Designing a minibinder against the ribonuclease P protein

A protein surface that mixes hydrophobic and charged side chains sets a binder two tasks: to shield the nonpolar groups from water, and to find partners for any polar groups buried along with them. Our target, the protein component of ribonuclease P from Bacillota, presents such a surface.

The target sequence is: MRKSYRVKKETEFQQVFETRNSYANRQFVIYVLEKPGQPHFRVGISVGKKIGNAVARNWVKRRIRQSITELKPQLKQDADFLVIARPTVAGKSQAETKAYLSHALKLAHLLDND

The starting minibinder, 74 residues long, is: QEVARLLAELRAAAEELGDPFQRFFERQQRRIERNPETLREVREGRADKPDSDAAFFSQLFRFAAARGSPLPLQ

This is the structural model for those sequences.
């Protein structure tokens, strides 16, 4: 479940990033690559140094991963996407992180609600 | 000098995006420095071409331009 849902290879990050298919709110930027026929989504998570030190960045990554796990049944399955954390998400709670991420994912047409 | 400023801006954006982008920037930077025409395309923001070097940096510029915005890019 964890590895097969993750975009980890640099070339795969590049593929999604180069689509130019991006959506953003104040806390997240989302890039989307549609993958017709793919059985389930894959997500790449990136958290930059402006968020904070390694401990702070790891907490943000963990909150994003938990949010994706909770949203998993609602997410579009035939896409790879990137979740890029912006500095304003530093220090936010799990509930706040999930709310901000859900909003960005809706903008990106990745959540099931129309 | 202008090239150096551009590359510094792109480096800062890649560092904000995280390690995968920073590693990719470092690899692509050397290729861009050897091919000035690619850099002009990046600066102009015209990365619709199949050339993956220009495409990456063009998207990095778009990210850098948007990173302070409180509003959706849509």
């Amino acid at each position: 479940m964890r590895k097969s849902y993750r975009v980890k290879k640099e070339t795969e990050f590049q593929q999604v990033f180069e689509t130019r298919n991006s959506y953003a709110n104040r806390q997240f930027v989302i890039y989307v690559l549609e993958k017709p026929g793919q059985p389930h989504f894959r997500v790449g998570i990136s958290v930059g140094k402006k968020i904070g030190n390694a401990v702070a960045r790891n907490w943000v990554k963990r909150r994003i991963r938990q949010s994706i796990t909770e949203l998993k049944p609602q997410l579009k399955q035939d896409a790879d996407f990137l979740v890029i954390a912006r500095p304003t998400v530093a220090g936010k709670s799990q509930a706040e992180t999930k709310a901000y991420l859900s909003h960005a994912l809706k903008l990106a047409h990745l959540l099931d609600n129309d | 000098q202008e090239v150096a400023r551009l590359l510094a801006e792109l480096r800062a954006a890649a560092e904000e995006l995280g390690d995968p982008f920073q590693r990719f920037f470092e690899r692509q930077q050397r290729r861009i420095e050897r091919n000035p025409e690619t850099l002009r395309e990046v600066r102009e923001g015209r990365a619709d071409k199949p050339d993956s070097d220009a495409a990456f940096f063009s998207q990095l510029f778009r990210f850098a331009a948007a990173r302070g915005s409180p509003l959706p890019l849509q």

All structures and binding changes here are computational predictions, not experimental observations. Each design is made from, and compared with, the best one so far, which we call the working design.

1. With G18N+R62V, predicted binding comes out weaker than for the starting design, which we keep. The replacements remove a flexible loop glycine and a positive charge in helix 4. Neither design has a reliable placement on the target, so contacts cannot explain the difference.

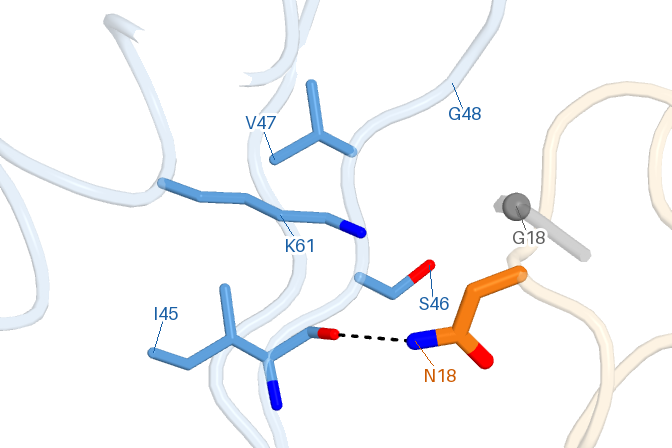
G18N near target Ile45, Ser46, Val47, Gly48 and Lys61, with the old side chain gray, the new one orange and target residues blue. Only one of the repeated predictions is pictured each time, with dashes for its possible hydrogen bonds; the text follows the consensus of the predictions, so the two can differ.

2. Following F21Y+P72Y, the modelled complex is less stable, and the pair is dropped. One replacement adds a hydroxyl to a ring in helix 2, and the other exchanges a loop proline for a bulky aromatic. The binding geometry remains too uncertain to blame either.

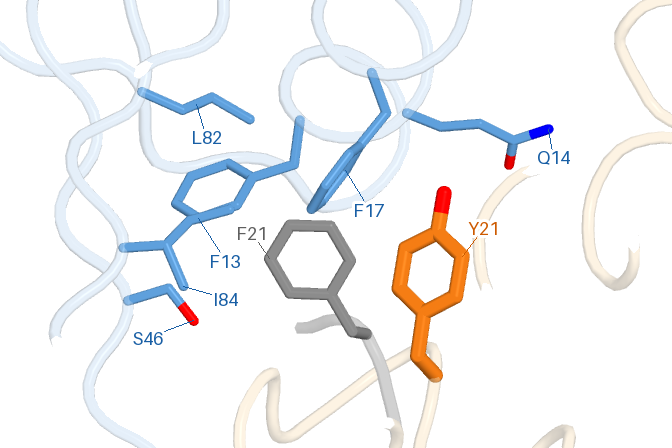
F21Y with target Phe13, Gln14, Phe17, Ser46, Leu82 and Ile84.

3. Engineered into the working design, L17H loosens predicted binding and is not kept. Histidine puts a polar ring where helix 1 has an aliphatic side chain, but without a dependable model of the complex the cause stays open.

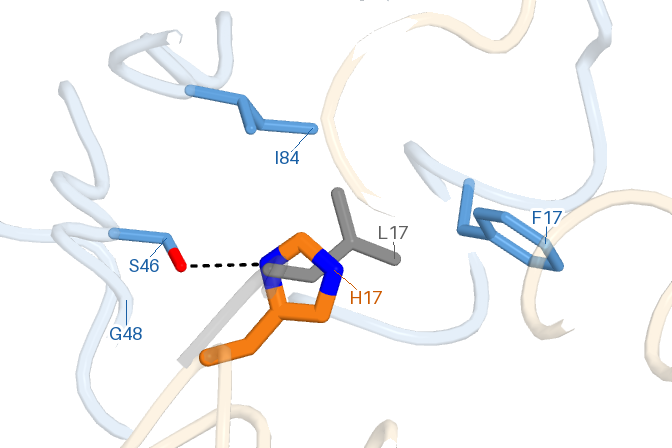
L17H with target Phe17, Ser46, Gly48 and Ile84.

4. What F24L does is boost predicted binding, and it enters the working design. The binder now takes a well-defined position, with Leu24 in helix 2 resting against target Glu10 and Gln14. The smaller side chain may let the helix settle where a rigid ring fits poorly.

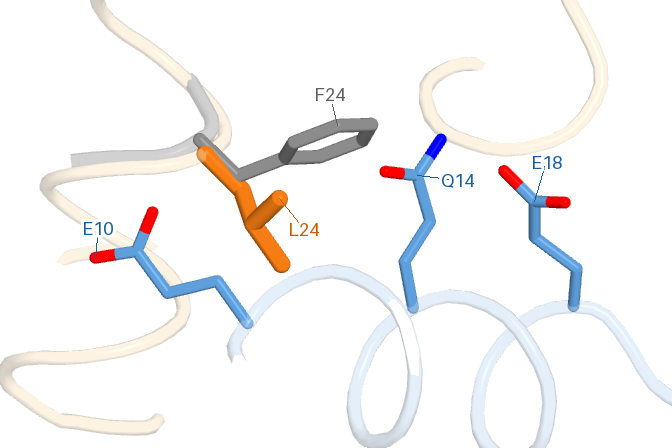
F24L with target Glu10, Gln14 and Glu18.

5. With K49L+Q59E, computed binding comes out stronger, and both replacements are carried forward. Binder loop position 49 makes no lasting contact before or after. In helix 4, Gln59 lies against target Phe17 and Glu18 and hydrogen-bonds to the backbone of Phe17 and Thr19. Glu59 instead lies against target Phe17, Arg20 and Tyr31, forming a salt bridge with the arginine and a hydrogen bond with the tyrosine. Both partners suit a carboxylate, making Q59E the likelier contributor, although it is not tested alone.

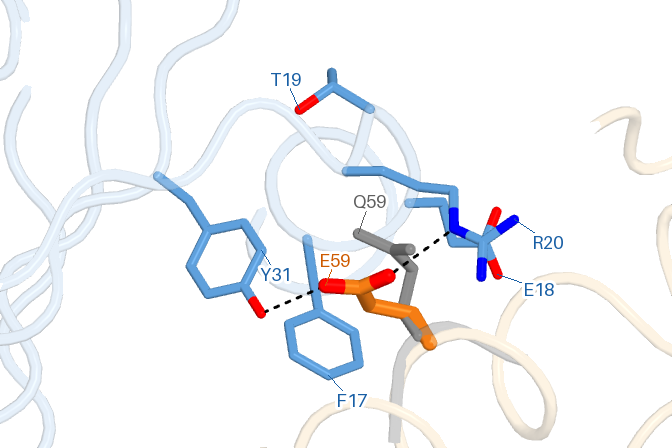
Q59E with target Phe17, Glu18, Thr19, Arg20 and Tyr31.

6. Following E59L, the complex is predicted to be far less stable, so Glu59 stays. The binder no longer has a trustworthy placement. Leucine could in principle cover target Phe17, but it can neither pair with Arg20 nor hydrogen-bond to Tyr31, which suggests that nonpolar contact is insufficient here.

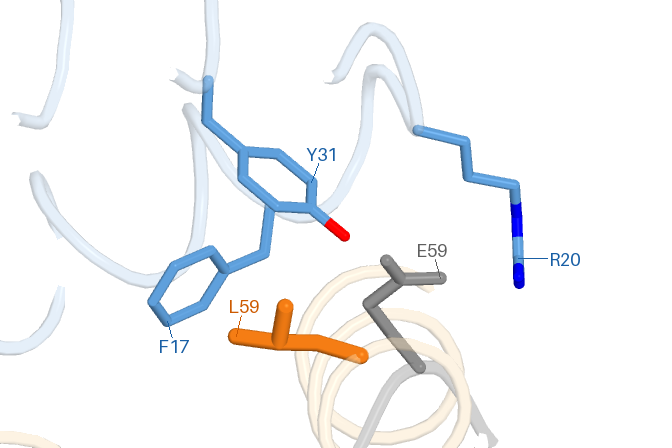
E59L with target Phe17, Arg20 and Tyr31.

7. Built into the working design, Q28K+S52P tightens modelled binding, and we keep both. Position 28 in helix 2 only grazes target Gln14, before and after. Loop residue Pro52 brushes target Gln14 and Glu18, whereas Ser52 has no persistent partner, and binder Leu60 eases away from target Phe17. These contacts do not explain the gain, though proline may help by stiffening the loop.

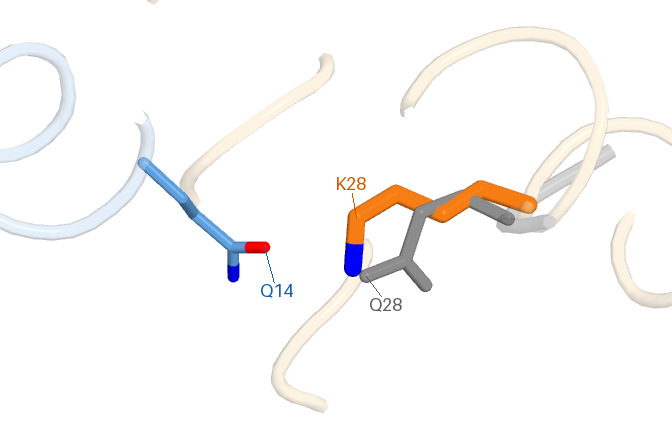
Q28K with target Gln14.

8. What F21Q does is sharply reduce predicted binding, and it is discarded. Binder Phe21 sits against target Phe13, Phe17, Ser46 and Ile84, while glutamine hardly reaches the two rings. Binder Pro20 gains contact with target Glu10, but binder Arg23 loses its packing there, and binder Gln22 loses a hydrogen bond to target Lys49. This largely hydrophobic patch appears to need a large nonpolar partner.

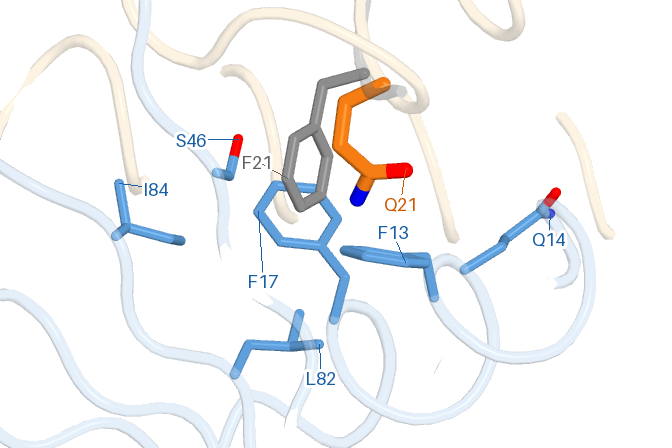
F21Q with target Phe13, Gln14, Phe17, Ser46, Leu82 and Ile84.

9. With L60F, predicted binding comes out weaker, so Leu60 remains in helix 4. The new ring presses against target Phe17, which leucine only skims, and binder Phe56 gains contact with target Gln14. The contacts do not account for the loss: more contact need not mean a better fit.

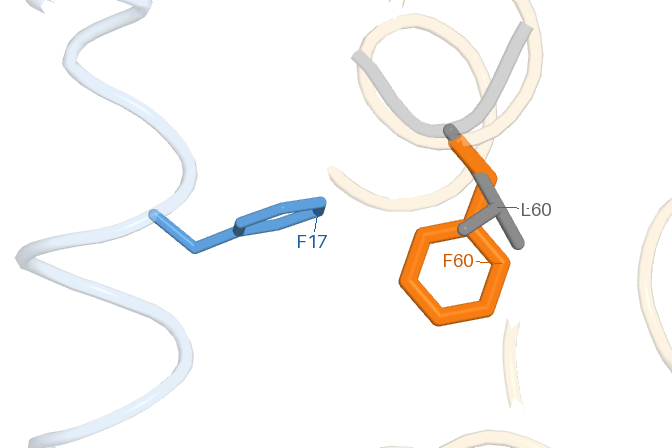
L60F with target Phe17.

10. Following E16D+L17I, the modelled complex is more stable, and both helix 1 replacements join the working design. Asp16 keeps glutamate's packing and salt bridge with target Lys50. Ile17, like leucine, covers target Phe17 and Ile84, but its backbone hydrogen bond moves from target Ser46 to the backbone of Gly48. The backbone of binder Asp19 takes over at Ser46, while binder Pro20 and Leu60 gain contact with target Glu10 and Phe17, respectively. In exchange, binder Phe21, Gln22 and Leu24 lose their respective interactions with target Ile84, Lys49 and Gln14. The benefit may come from this reseating, and neither replacement can claim it alone.

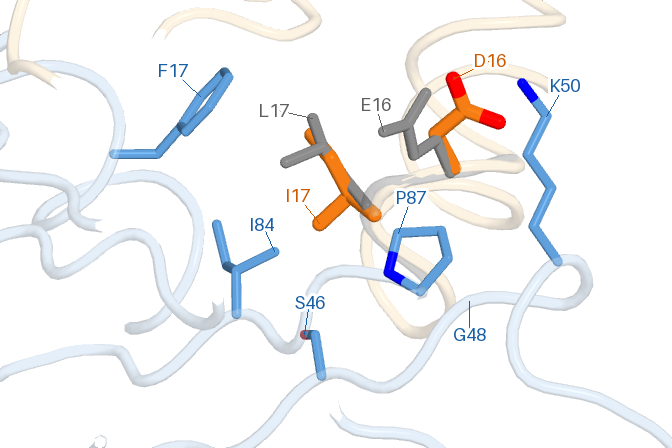
E16D+L17I with target Phe17, Ser46, Gly48, Lys50, Ile84 and Pro87.

11. Engineered into the working design, L24M+G68A roughly preserves predicted binding and is not adopted. Met24 reaches target Gln14 as well as Glu10, while loop residue Ala68 loses glycine's faint contact with target Arg86. The effects may be small, or they may cancel.

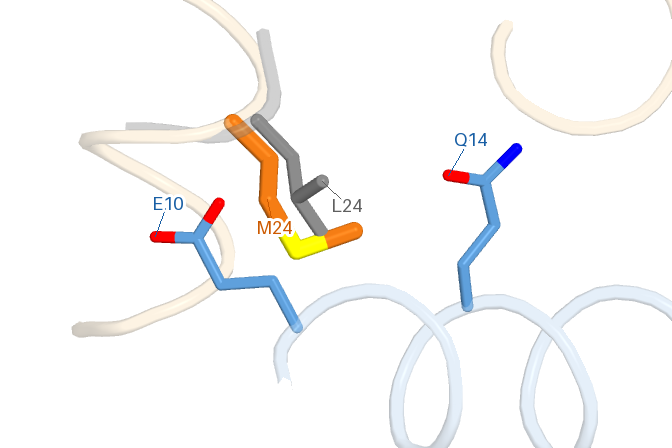
L24M with target Glu10 and Gln14.

12. What G18Y+E59Q does is greatly reduce computed binding, and we drop the pair. The binder's placement becomes uncertain. Glutamine cannot form the salt bridge to target Arg20, and tyrosine may crowd target Ser46, Val47 and Gly48, which binder Gly18 lightly touches. Since design 4 docks well with Gln59, the lost charge may not be the whole explanation.

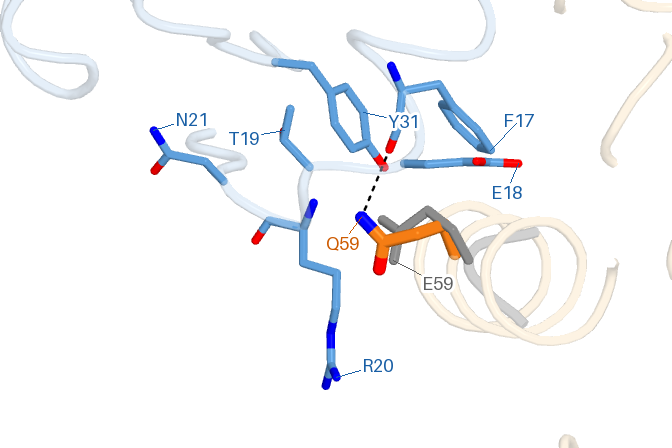
E59Q with target Phe17, Glu18, Thr19, Arg20, Asn21 and Tyr31.

13. With D19M+E59I, predicted binding comes out far weaker, and the working design stands. No reliable docking remains. Isoleucine cannot reproduce the polar bonds from binder Glu59 to target Arg20 and Tyr31, echoing E59L. Met19 might also disturb the binder loop whose backbone bonds to target Ser46.

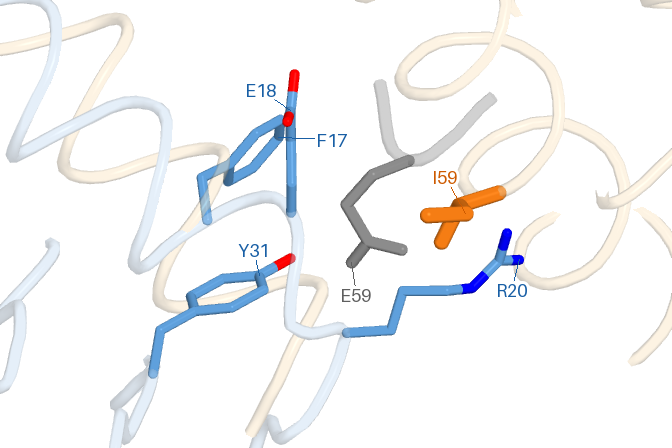
E59I, laid onto the earlier design's pose, with target Phe17, Glu18, Arg20 and Tyr31.

14. Following Q22E+L71R, the modelled complex is about equally stable, and neither replacement is kept. Glu22 in helix 2 turns a glancing contact with target Lys49 into a salt bridge, while loop residue Arg71 loses leucine's light touch on target Ala24. Binder Ile17 adds a backbone hydrogen bond with target Val47, and binder Leu73 meets target Ser22. The new ion pair may do little more than repay the cost of displacing water.

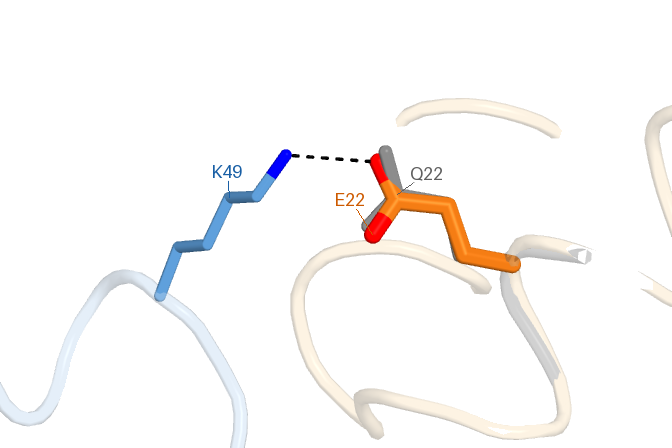
Q22E with target Lys49.

15. Introduced into the working design, I17F+S69P loosens predicted binding and is set aside. The binder's new phenylalanine still covers target Phe17 and Ile84 but lacks the backbone bond to Gly48. Loop residue Pro69 loses serine's backbone bond to target Arg86. Backbone bonds from binder Glu15 to target Lys49 and from binder Asp19 to target Ser46 also disappear. Together these losses plausibly outweigh the renewed contact of binder Leu24 with target Gln14.

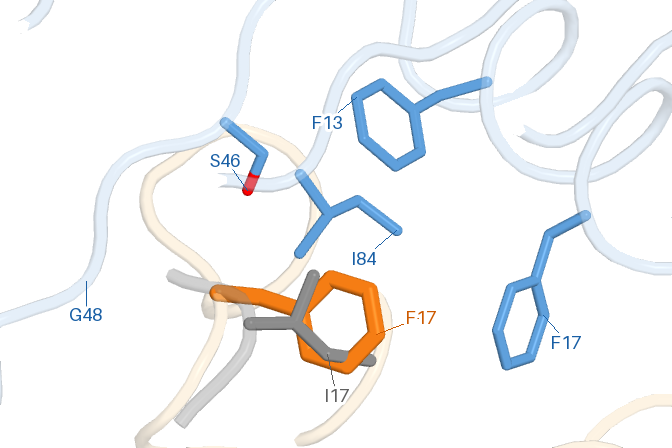
I17F with target Phe13, Phe17, Ser46, Gly48 and Ile84.

16. What P70G+L71E does is leave computed binding about as it was, so the working design is unchanged. Gly70 gives up proline's faint contacts with target Ala24, Arg26 and Arg86, and position 71 now skims Arg86 instead of Ala24. Binder Ile17 gains a backbone bond with target Val47. These two loop side chains seem to contribute little.

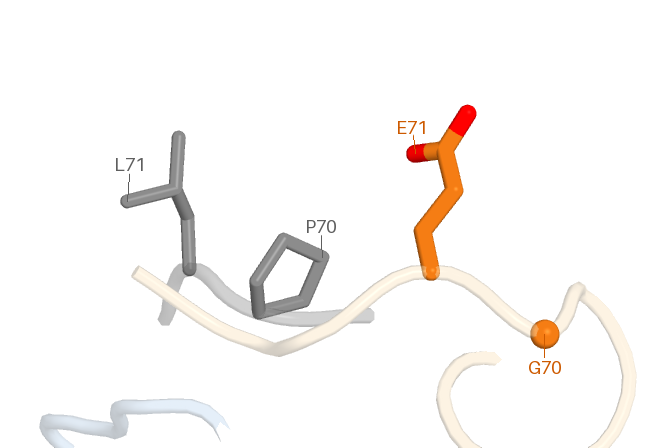
P70G+L71E, with the old binder laid onto the new pose and no target residue close enough to draw.

17. With E59D+L71D, predicted binding comes out far weaker, and the pair is rejected. Asp59 retains the salt bridge with target Arg20, but loses the hydrogen bond to Tyr31 and sits near the like-charged Glu18. Binder Ala55 and Phe56 lose their hold on target Phe17 and Glu18. A new salt bridge from Asp71 to target Arg26 does not compensate, nor does contact between binder Phe63 and target Phe17. Reach probably matters alongside charge at position 59, although E59D is not isolated.

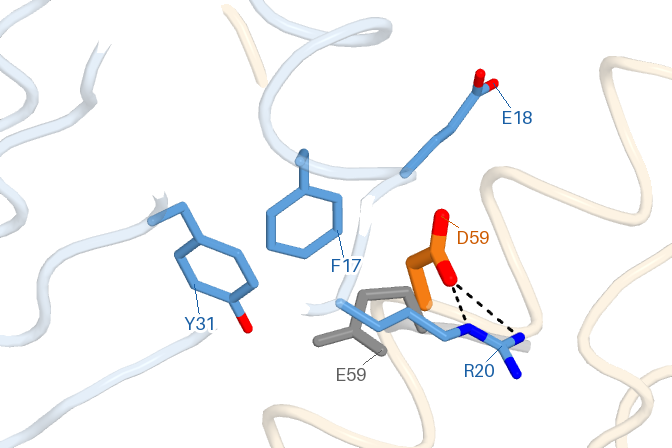
E59D with target Phe17, Glu18, Arg20 and Tyr31.

18. Following R62P+L71M, the complex is predicted to be far less stable, and neither replacement is retained. Despite the like charges, binder Arg62 hydrogen-bonds to the backbone of target Arg20, as well as to Ser22. Proline loses these bonds and probably distorts helix 4: binder Leu60 leaves target Phe17, and binder Phe63 shifts from target Ile84 to Phe17. Met71 trades a faint contact with target Ala24 for a backbone bond to Arg86, and binder Phe21 and Leu24 reach target Ser46 and Gln14, but these gains fall short.

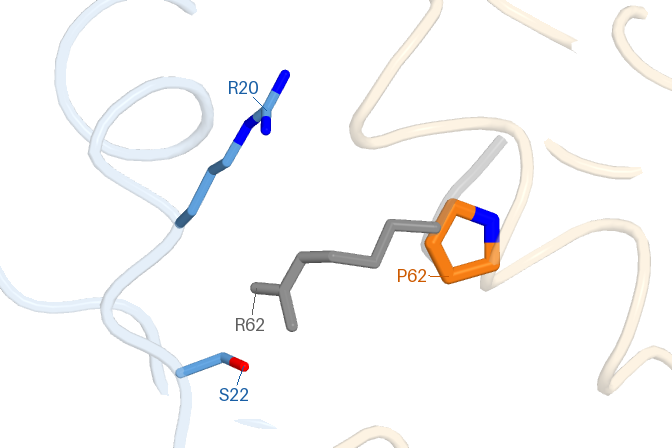
R62P with target Arg20 and Ser22.

The best design overall is design 10, which carries E16D+L17I+F24L+Q28K+K49L+S52P+Q59E and is predicted to bind far better than the start, through a well-defined interface.

Its sequence is: QEVARLLAELRAAAEDIGDPFQRLFERKQRRIERNPETLREVREGRADLPDPDAAFFSELFRFAAARGSPLPLQ

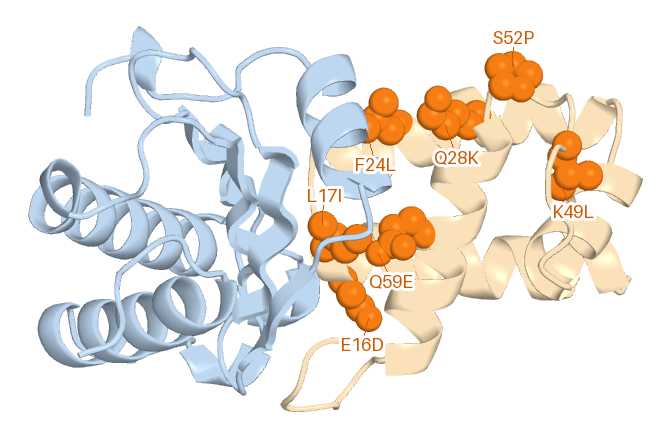
The final complex, with the target pale blue, the binder pale orange and side chains that differ from the start as orange spheres.

What does this target want from a binder? The predictions favor nonpolar cover for target Phe13, Phe17, Val29, Leu82 and Ile84, supplied by binder Ile17, Phe21, Phe56, Leu60 and Phe63. The large hydrophobic ring at binder position 21 has the clearest support. Bigger is not always better, however: leucine is preferred to phenylalanine at positions 24 and 60.

Beside this patch, the predictions favor glutamate at binder position 59, with the charge and length to engage both target Arg20 and Tyr31. Binder Ser58 and Arg62 add hydrogen bonds nearby. Elsewhere in the final model, binder Asp16 pairs with target Lys50, binder Arg23 and Arg27 pair with target Glu10, and binder Lys28 hydrogen-bonds to target Gln14. The backbone of binder residues 15 to 19 bonds to target Ser46, Gly48 and Lys49, an arrangement that isoleucine at 17 and glycine at 18 appear to suit.

The models argue against a polar residue like glutamine at binder position 21 and a nonpolar one at 59. Paired replacements also caution, less conclusively, against shortening Glu59, adding bulk at 17 or 18, and putting proline in helix 4. Extra salt bridges at the rim bring no evident predicted gain, so the hydrophobic patch and the partners of Glu59 come first.